# Mutations in a minibinder against *Caenorhabditis elegans* glutathione S-transferase P 10

Target sequence: AVPQLYYFTIRGFGEYIRLLFLDNGIKFEDIRFDYEGNEWQEFKKGMLLGQLPCLKVDGQEIVQTGAIMRHLGRVHGLNGSNEQEATFLDMFFEGVRDVRMKYVRYIYYDEGTREDCVNKTIPEALVKLEELFKAHSGDFIIGNKISYADYILFEELDVYHVLDANILDKFPTLKSFWERMWKRPNLNAYLEKRKADKVWINAIEKGMN

Starting binder sequence: MPPFSEDLLDQQLVERNPYNAARFAAILRRVRREHPELSHEEALRRAFEQLMAELAEEGSLPF

Here is the predicted structure of the unmutated complex.
Amino acid sequence: AVPQLYYFTIRGFGEYIRLLFLDNGIKFEDIRFDYEGNEWQEFKKGMLLGQLPCLKVDGQEIVQTGAIMRHLGRVHGLNGSNEQEATFLDMFFEGVRDVRMKYVRYIYYDEGTREDCVNKTIPEALVKLEELFKAHSGDFIIGNKISYADYILFEELDVYHVLDANILDKFPTLKSFWERMWKRPNLNAYLEKRKADKVWINAIEKGMN
Amino acid sequence: MPPFSEDLLDQQLVERNPYNAARFAAILRRVRREHPELSHEEALRRAFEQLMAELAEEGSLPF
Repeated sequence: AVPQLYYFTIRGFGEYIRLLFLDNGIKFEDIRFDYEGNEWQEFKKGMLLGQLPCLKVDGQEIVQTGAIMRHLGRVHGLNGSNEQEATFLDMFFEGVRDVRMKYVRYIYYDEGTREDCVNKTIPEALVKLEELFKAHSGDFIIGNKISYADYILFEELDVYHVLDANILDKFPTLKSFWERMWKRPNLNAYLEKRKADKVWINAIEKGMN
Repeated sequence: MPPFSEDLLDQQLVERNPYNAARFAAILRRVRREHPELSHEEALRRAFEQLMAELAEEGSLPF
């Protein structure tokens, strides 16, 4: 049986998992709940922690976005080639999550203005990620081999690009990475369709530009 | 009922239930519209308390 990913209709935290599966040619069921339907409430009653995203694979139920992504990294060879690289990926992922939480405070808590967010908050954090990305030579976070963390970074950069189309202009390394990920043969059509369909990033329309 | 903090918001809404985060955002906007004199933090606190009351009524508290 193929993996079953349960999440909401939005990109949110489930999108990282979708991108990983698609890019690696891994067939999966992409089950998306509408918040207003009874299907989520009924599904929730049977869950380990009552949280999405939830991945059902090989008789396991795995919840928590980071746990799911790290699990997929281990089983599909997307977690670097040694302990040092795996640790670097963990550190990088935590850095990306920190930026996402600042974005979330703008989106859901109305913290600061849009101009504060796009001109200061996100760019200041991207300076650090650009420097950290450069720690290895190559196309990806740990050089020439893609990892689970690259999908998380890509999705976040795209989220920020939707917010402000110029936001990556001062970060040539991250911008080049974002462009390369868009052009990947297993992702390009999916990404173009989600853009054309204006699939929501968050549970509210804020952040769709 | 735990006391309000922004860390509690981050932990209970965004990572665990984006639709509760959407409800929070809607309540927050209503609070600000009805009480424009409140500071940002006071508005957050009131919105959080209101959301928790709604979730308690529904039997859906995350804790």

All structures and changes in binding described here were predicted by computation, and none was measured.

## E6I+R32K

The binder with E6I+R32K was predicted to slightly outbind the starting design and became the template, the best design so far, on which further mutations were made. In helix 1, E6 had formed a salt bridge with target R105 but lay near the like-charged target E111. Isoleucine rested against target R105, plausibly relieving that repulsion. In helix 2, K32 gave up arginine's salt bridge to target D110. Neither mutation could be credited alone.

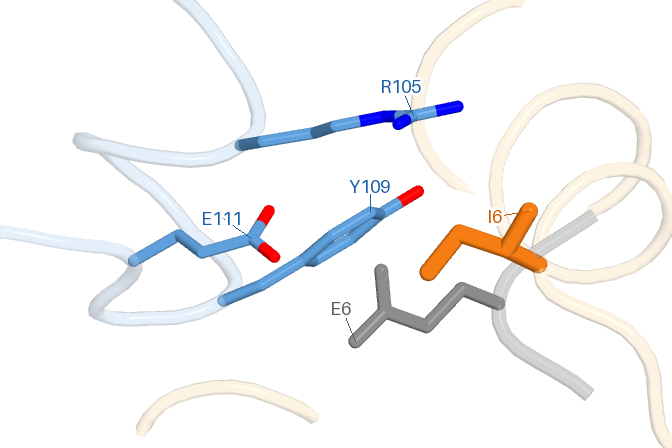
E6I with target R105, Y109 and E111, showing the old side chain in gray, the new in orange and target residues in blue. These views use one predicted model apiece and draw its polar contacts as dashes; the description keeps to bonds found in a majority of the models.

## A21I+L61D

Predicted binding strength for A21I+L61D was about level with the template, which was retained. Isoleucine in helix 2 met target Y108 as alanine had, and the loop residue D61 gained a salt bridge to target K44. Binder V14 lost contact with target M101 and Y108, which may have offset any gain.

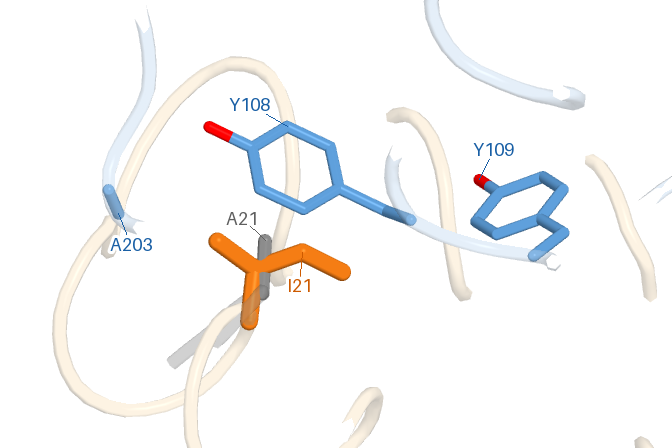
A21I with target Y108, Y109 and A203.

## V14G+R16G

The V14G+R16G variant was expected to bind more avidly than the template and replaced it. G14 surrendered most of valine's hydrophobic contacts, including target V104 and Y108. R16 had leaned on target Q51, whereas G16 made a backbone-to-backbone hydrogen bond with target L52. Removing the arginine may have let the end of helix 1 approach more closely, although the two effects were not separated.

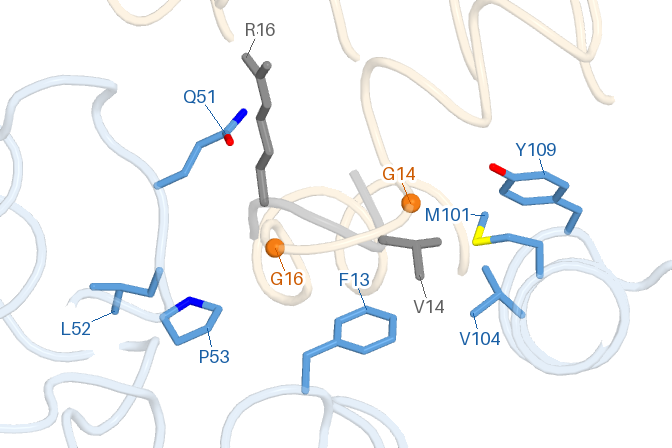
V14G+R16G with target F13, Q51, L52, M101, V104 and Y109.

## I6T+L28V

With I6T+L28V, the binder was predicted to bind less tightly, and the template was kept. I6 and L28 had both lain against target Y109, from helices 1 and 2 respectively, but their smaller replacements only grazed the target. Binder D10 also lost its backbone hydrogen bond to that tyrosine. Poorer hydrophobic cover of the ring was a likely cause.

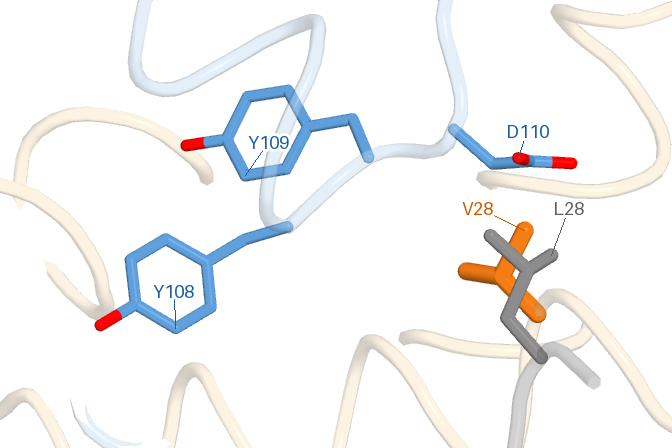
L28V with target Y108, Y109 and D110.

## P18M+Y19M

After P18M+Y19M, the complex was predicted to form far less readily, so neither mutation was adopted. At the start of helix 2, P18 had sat against target F8 and I10, whereas M18 met target F13, Y108 and A203. M19 stayed on target Y35 and reached target W40, but the salt bridge from binder E15 to target R97 disappeared. Flexible chains probably substituted poorly for rigid rings.

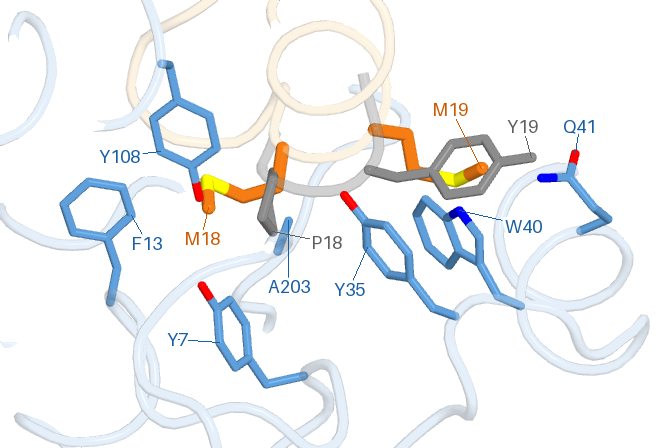
P18M+Y19M with target F13, Y35, W40, Y108 and A203.

## A21F+L28F

A21F+L28F rendered the modelled binder less potent at binding and was set aside. F21 extended alanine's contact with target Y108 to target V104 and Y109, while F28 left target Y109 for target D110. Binder L9 and D10 lost their backbone hydrogen bonds to target Y109, suggesting that bulky rings on helix 2 displaced helix 1.

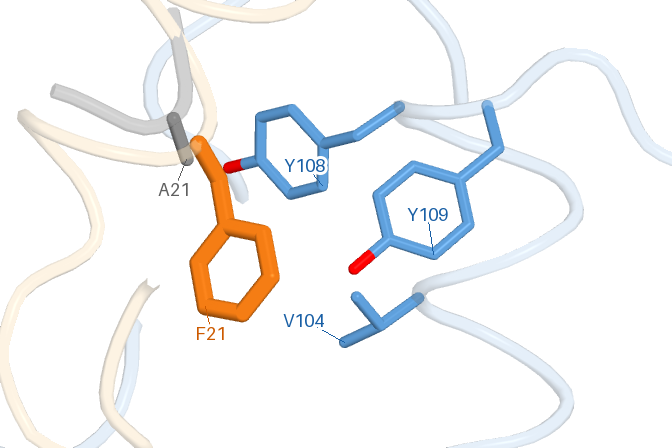
A21F with target V104, Y108 and Y109.

## I6T+Q11R

The binder with I6T+Q11R underperformed the template in predicted binding and was dropped. Threonine again lost isoleucine's contact with target Y109. R11, at a previously unengaged position in helix 1, merely brushed target Q51, and binder E15 lost its salt bridge to target R97. The short, polar threonine looked unfavorable, though it was never tested alone.

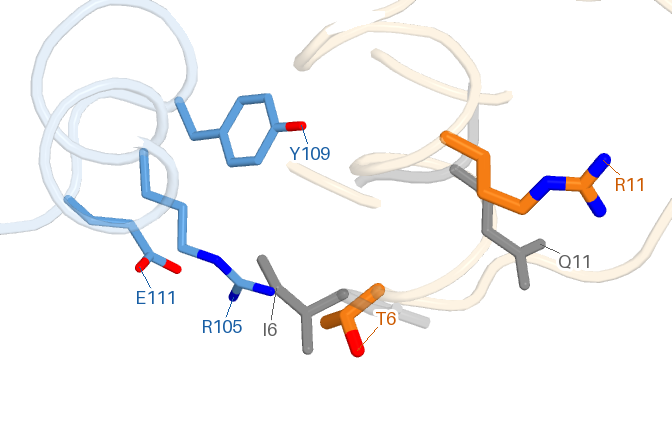
I6T+Q11R with target R105, Y109 and E111.

## P18F+A21V

Computed binding strength for P18F+A21V was far lower than for the template, which stood. F18 kept proline's partners, target F8 and I10, and added target Y108 and A203, while V21 remained on target Y108. Binder L9 and D10, however, lost their backbone hydrogen bonds to target Y109. Local gains in helix 2 apparently came at the expense of helix 1.

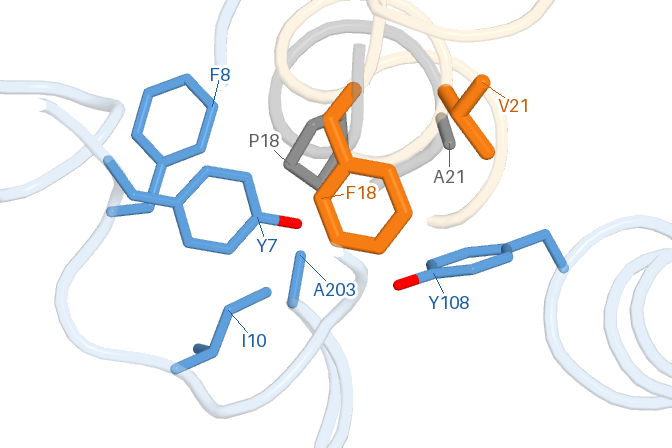
P18F+A21V with target F8, I10, Y108 and A203.

## L9V+G14V

The L9V+G14V variant was expected to bind less avidly than the template and was not kept. V14 regained hydrophobic contact with target F13, V104 and Y109. V9 still touched target Y109 but lacked leucine's backbone hydrogen bond to it, and binder L13 parted from the same tyrosine. A β-branched residue at position 9 may have suited helix 1 poorly.

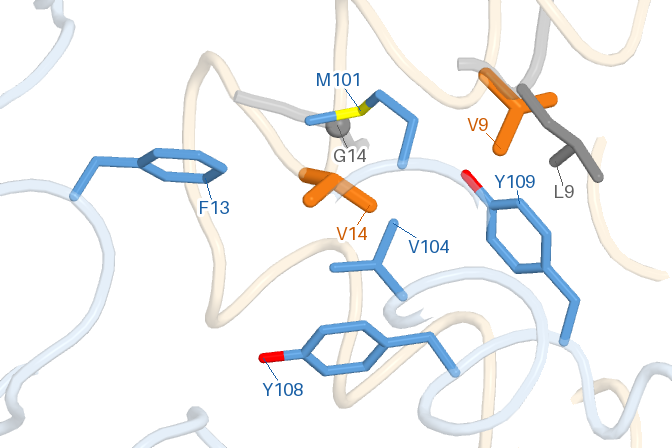
L9V+G14V with target F13, M101, V104, Y108 and Y109.

## I6K+R45E

With I6K+R45E, the binder was predicted to bind about as tightly, leaving the template unchanged. K6 traded isoleucine's contact with target Y109 for a salt bridge to target E111, but lay against the positive target R105. Attraction and repulsion may have cancelled. Position 45, in helix 3, had no lasting target contact before or after.

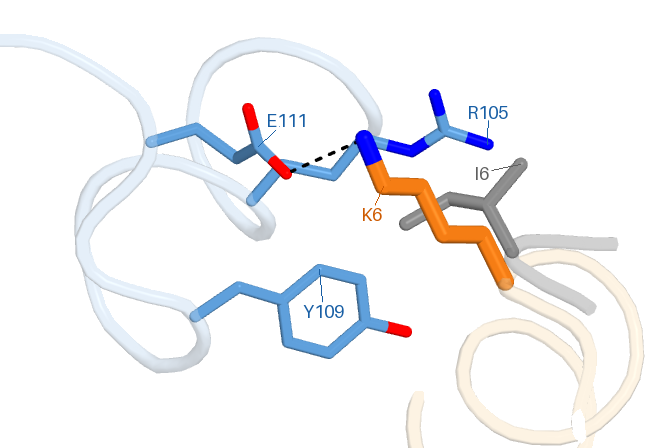
I6K with target R105, Y109 and E111.

## G14V+N20H

After G14V+N20H, the complex was predicted to form more readily, and this variant became the template. V14 covered the hydrophobic patch of target F13, V104, Y108 and Y109, which glycine had scarcely reached. In helix 2, H20 settled against target Y35, where asparagine had made no stable contact. Since G14V had also appeared in a losing variant, the difference presumably lay in adding H20, keeping L9, or both.

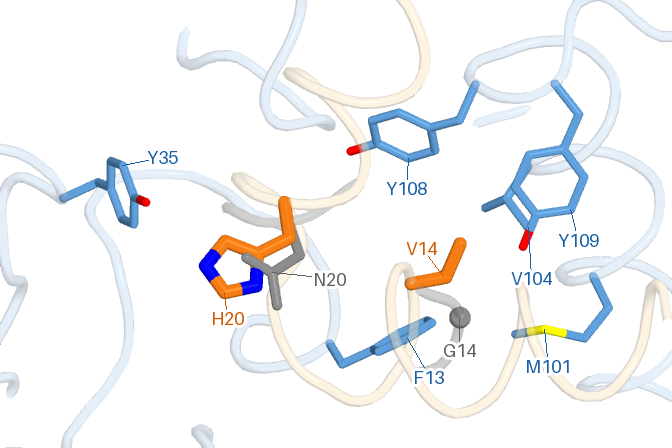
G14V+N20H with target F13, Y35, V104, Y108 and Y109.

## A21F+A22L

A21F+A22L rendered the modelled binder far less potent at binding and was discarded. In helix 2, A21 had fitted against target Y108 and A22 against target A203. The variant could not be placed reliably on the target, so its contacts were unknown. The larger side chains may simply have lacked room.

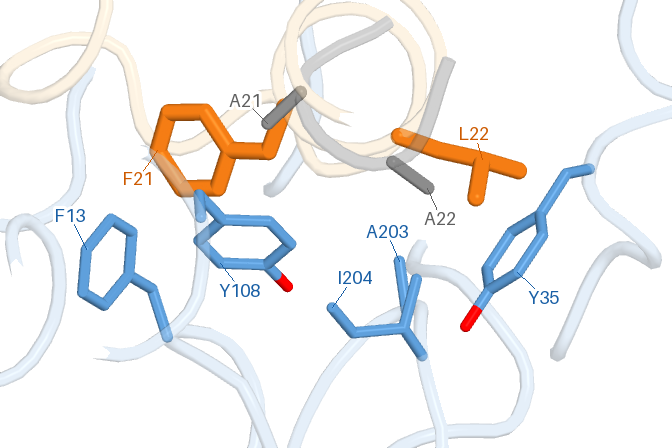
A21F+A22L with target F13, Y35, Y108, A203 and I204.

## D10Y+L28M

The binder with D10Y+L28M roughly matched the template in predicted binding and did not replace it. Y10 lost aspartate's salt bridge to target R105 and side-chain hydrogen bond to target Y109, but spread across target R97, M101 and V104. M28 only skimmed target Y109, where leucine had rested. The broad aromatic contact perhaps compensated for these losses.

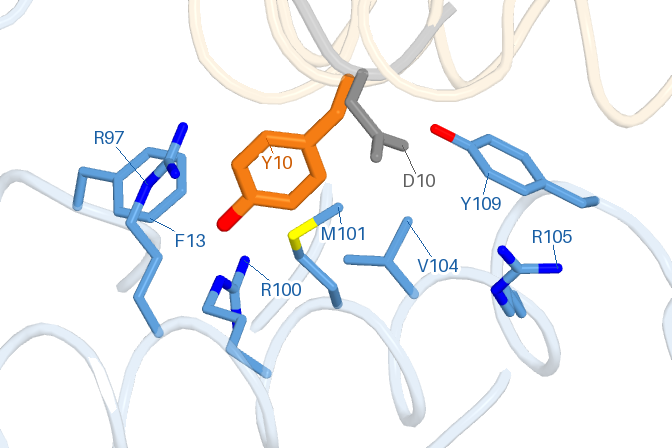
D10Y with target R97, M101, V104, R105 and Y109.

## G16R+L44M

Predicted binding strength for G16R+L44M was lower than for the template, which was retained. R16 hydrogen-bonded to target Q51, which glycine had hardly touched, while M44 in helix 3 largely lost leucine's contact with target Y109. Binder L9 and D10 lost their backbone hydrogen bonds to that tyrosine, and D10 its salt bridge to target R105. Either mutation could have unsettled this region.

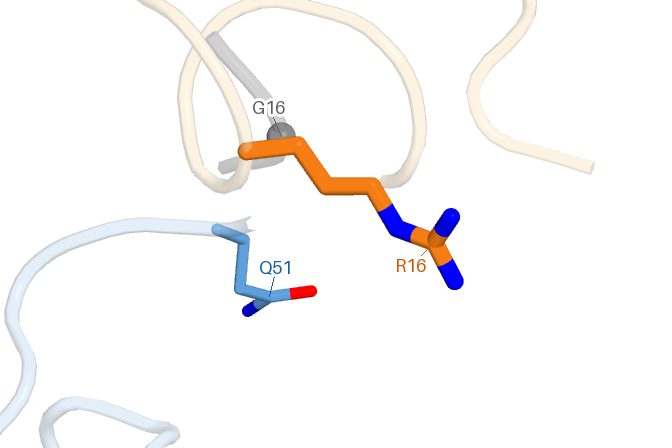
G16R with target Q51.

## M1V+Q50E

The M1V+Q50E variant was expected to bind about as well as the template and was not carried forward. Neither the N-terminal residue nor position 50 in helix 3 engaged the target consistently, before or after mutation, which probably explained the neutral result.

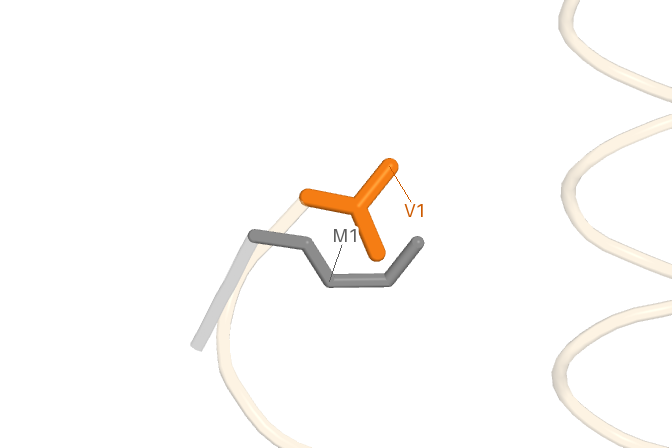
M1V, with no target residue near enough to be drawn.

## Y19M+H40V

With Y19M+H40V, the binder was predicted to bind far less tightly, and the template stood. M19 kept tyrosine's partners, target F8, Y35 and A203, but binder H20 came away from target Y35. In helix 3, V40 lost histidine's contact with target E111. Both variants containing Y19M fared very poorly, suggesting, without isolating the effect, that these aromatic target residues favored an aromatic partner.

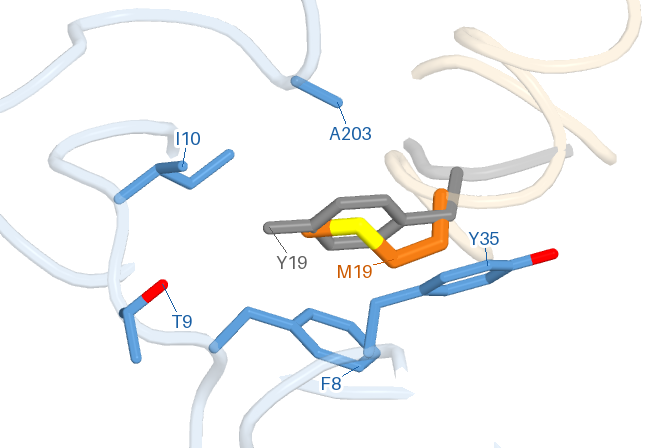
Y19M with target F8, T9, I10, Y35 and A203.

## R45E+S60K

After R45E+S60K, the complex was predicted to form slightly more readily, and both mutations entered the template. Position 45 still had no lasting target contact. The loop residue S60 had grazed target K44, and K60 also brushed target Y35, E36 and Q41. Weak attraction to target E36 was conceivable, but the contacts did not clearly explain the gain.

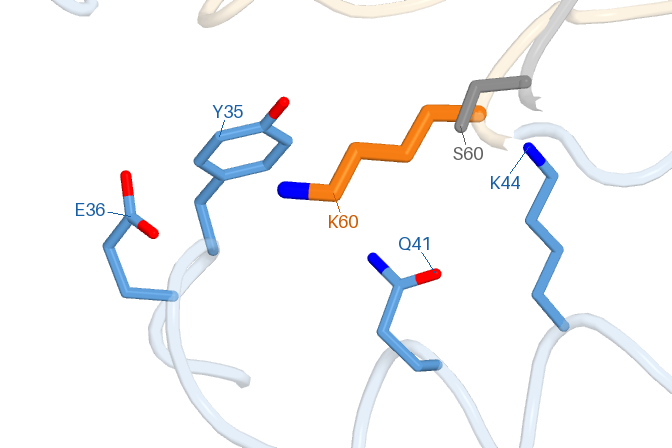
S60K with target Y35, E36, Q41 and K44.

## Q11R+A25S

Q11R+A25S rendered the modelled binder slightly less potent at binding and was not adopted. R11, like glutamine, only skimmed target Q51. In helix 2, S25 preserved alanine's contact with target Y108 and added a hydrogen bond to its backbone. This may not have repaid the loss of the salt bridge from binder K32 to target D110 and the hydrogen bond from binder H40 to target E111.

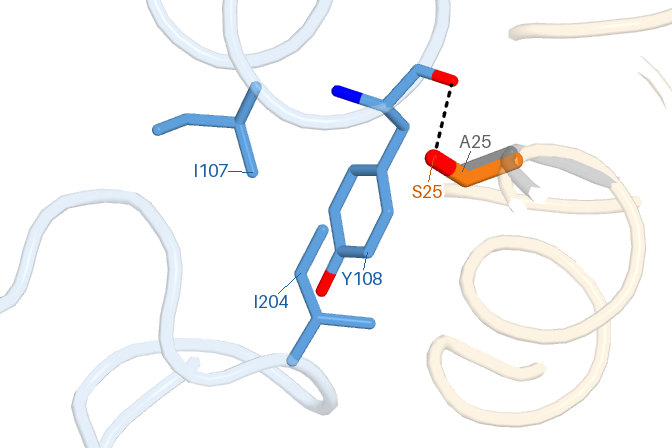
A25S with target I107, Y108 and I204.

## L13F+A25I

The binder with L13F+A25I underperformed the template in predicted binding and was set aside. Neither leucine nor phenylalanine at position 13 held a stable target contact. I25 reached beyond target Y108 to target D110 and I204, but binder L9 lost its backbone hydrogen bond to target Y109, and binder N17 left target F8 and Y35. Added bulk may again have shifted helix 2.

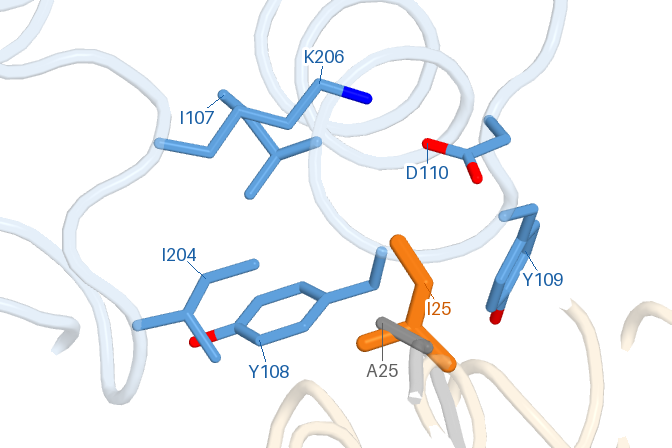
A25I with target Y108, Y109, D110 and I204.

## E6I+R16G+N20H+R32K+R45E+S60K

The best design overall carried these net mutations, position 14 having returned to valine. It was predicted to bind far better than the starting design, and its interface was modelled with confidence.

Final binder sequence: MPPFSIDLLDQQLVEGNPYHAARFAAILRRVKREHPELSHEEALERAFEQLMAELAEEGKLPF

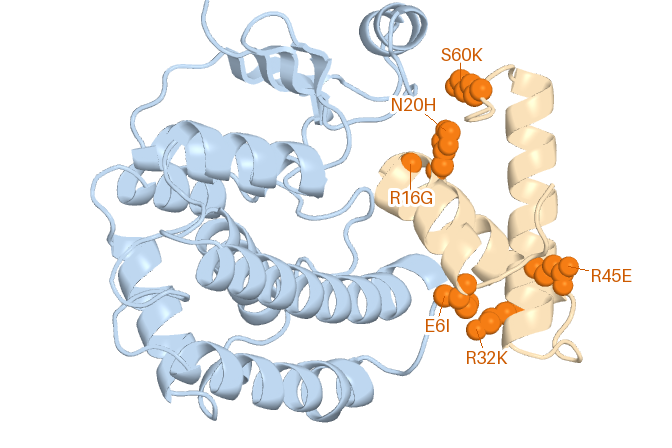
The whole final complex, with the target in pale blue, the binder in pale orange and side chains differing from the start as orange spheres.

The predictions favored a binder that surrounded target Y108 and Y109 with hydrophobic side chains, supplied by L9, V14, F24, L28 and L44. They also favored keeping the backbone hydrogen bonds from binder L9 and D10 to target Y109, whose loss accompanied many of the poorer variants. Around target F8, I10 and Y35, they favored rings in the binder: rigid P18 and aromatic Y19 and H20. Binder D10, E15 and K32 complemented the charges of target R105, R97 and D110, respectively, although tyrosine was tolerated at position 10, and binder H40 hydrogen-bonded to target E111.

The predictions also favored small binder residues where the surfaces met closely, namely glycine at 16 and alanine at 21, 22 and 25, and isoleucine at 6, beside opposing target charges. They disfavored bulk on the alanine face of helix 2, although isoleucine at 21 was tolerated, as well as replacement of P18 or Y19 and smaller side chains at 6, 9 and 28. Because every variant paired two mutations, these preferences for individual positions remained inferences.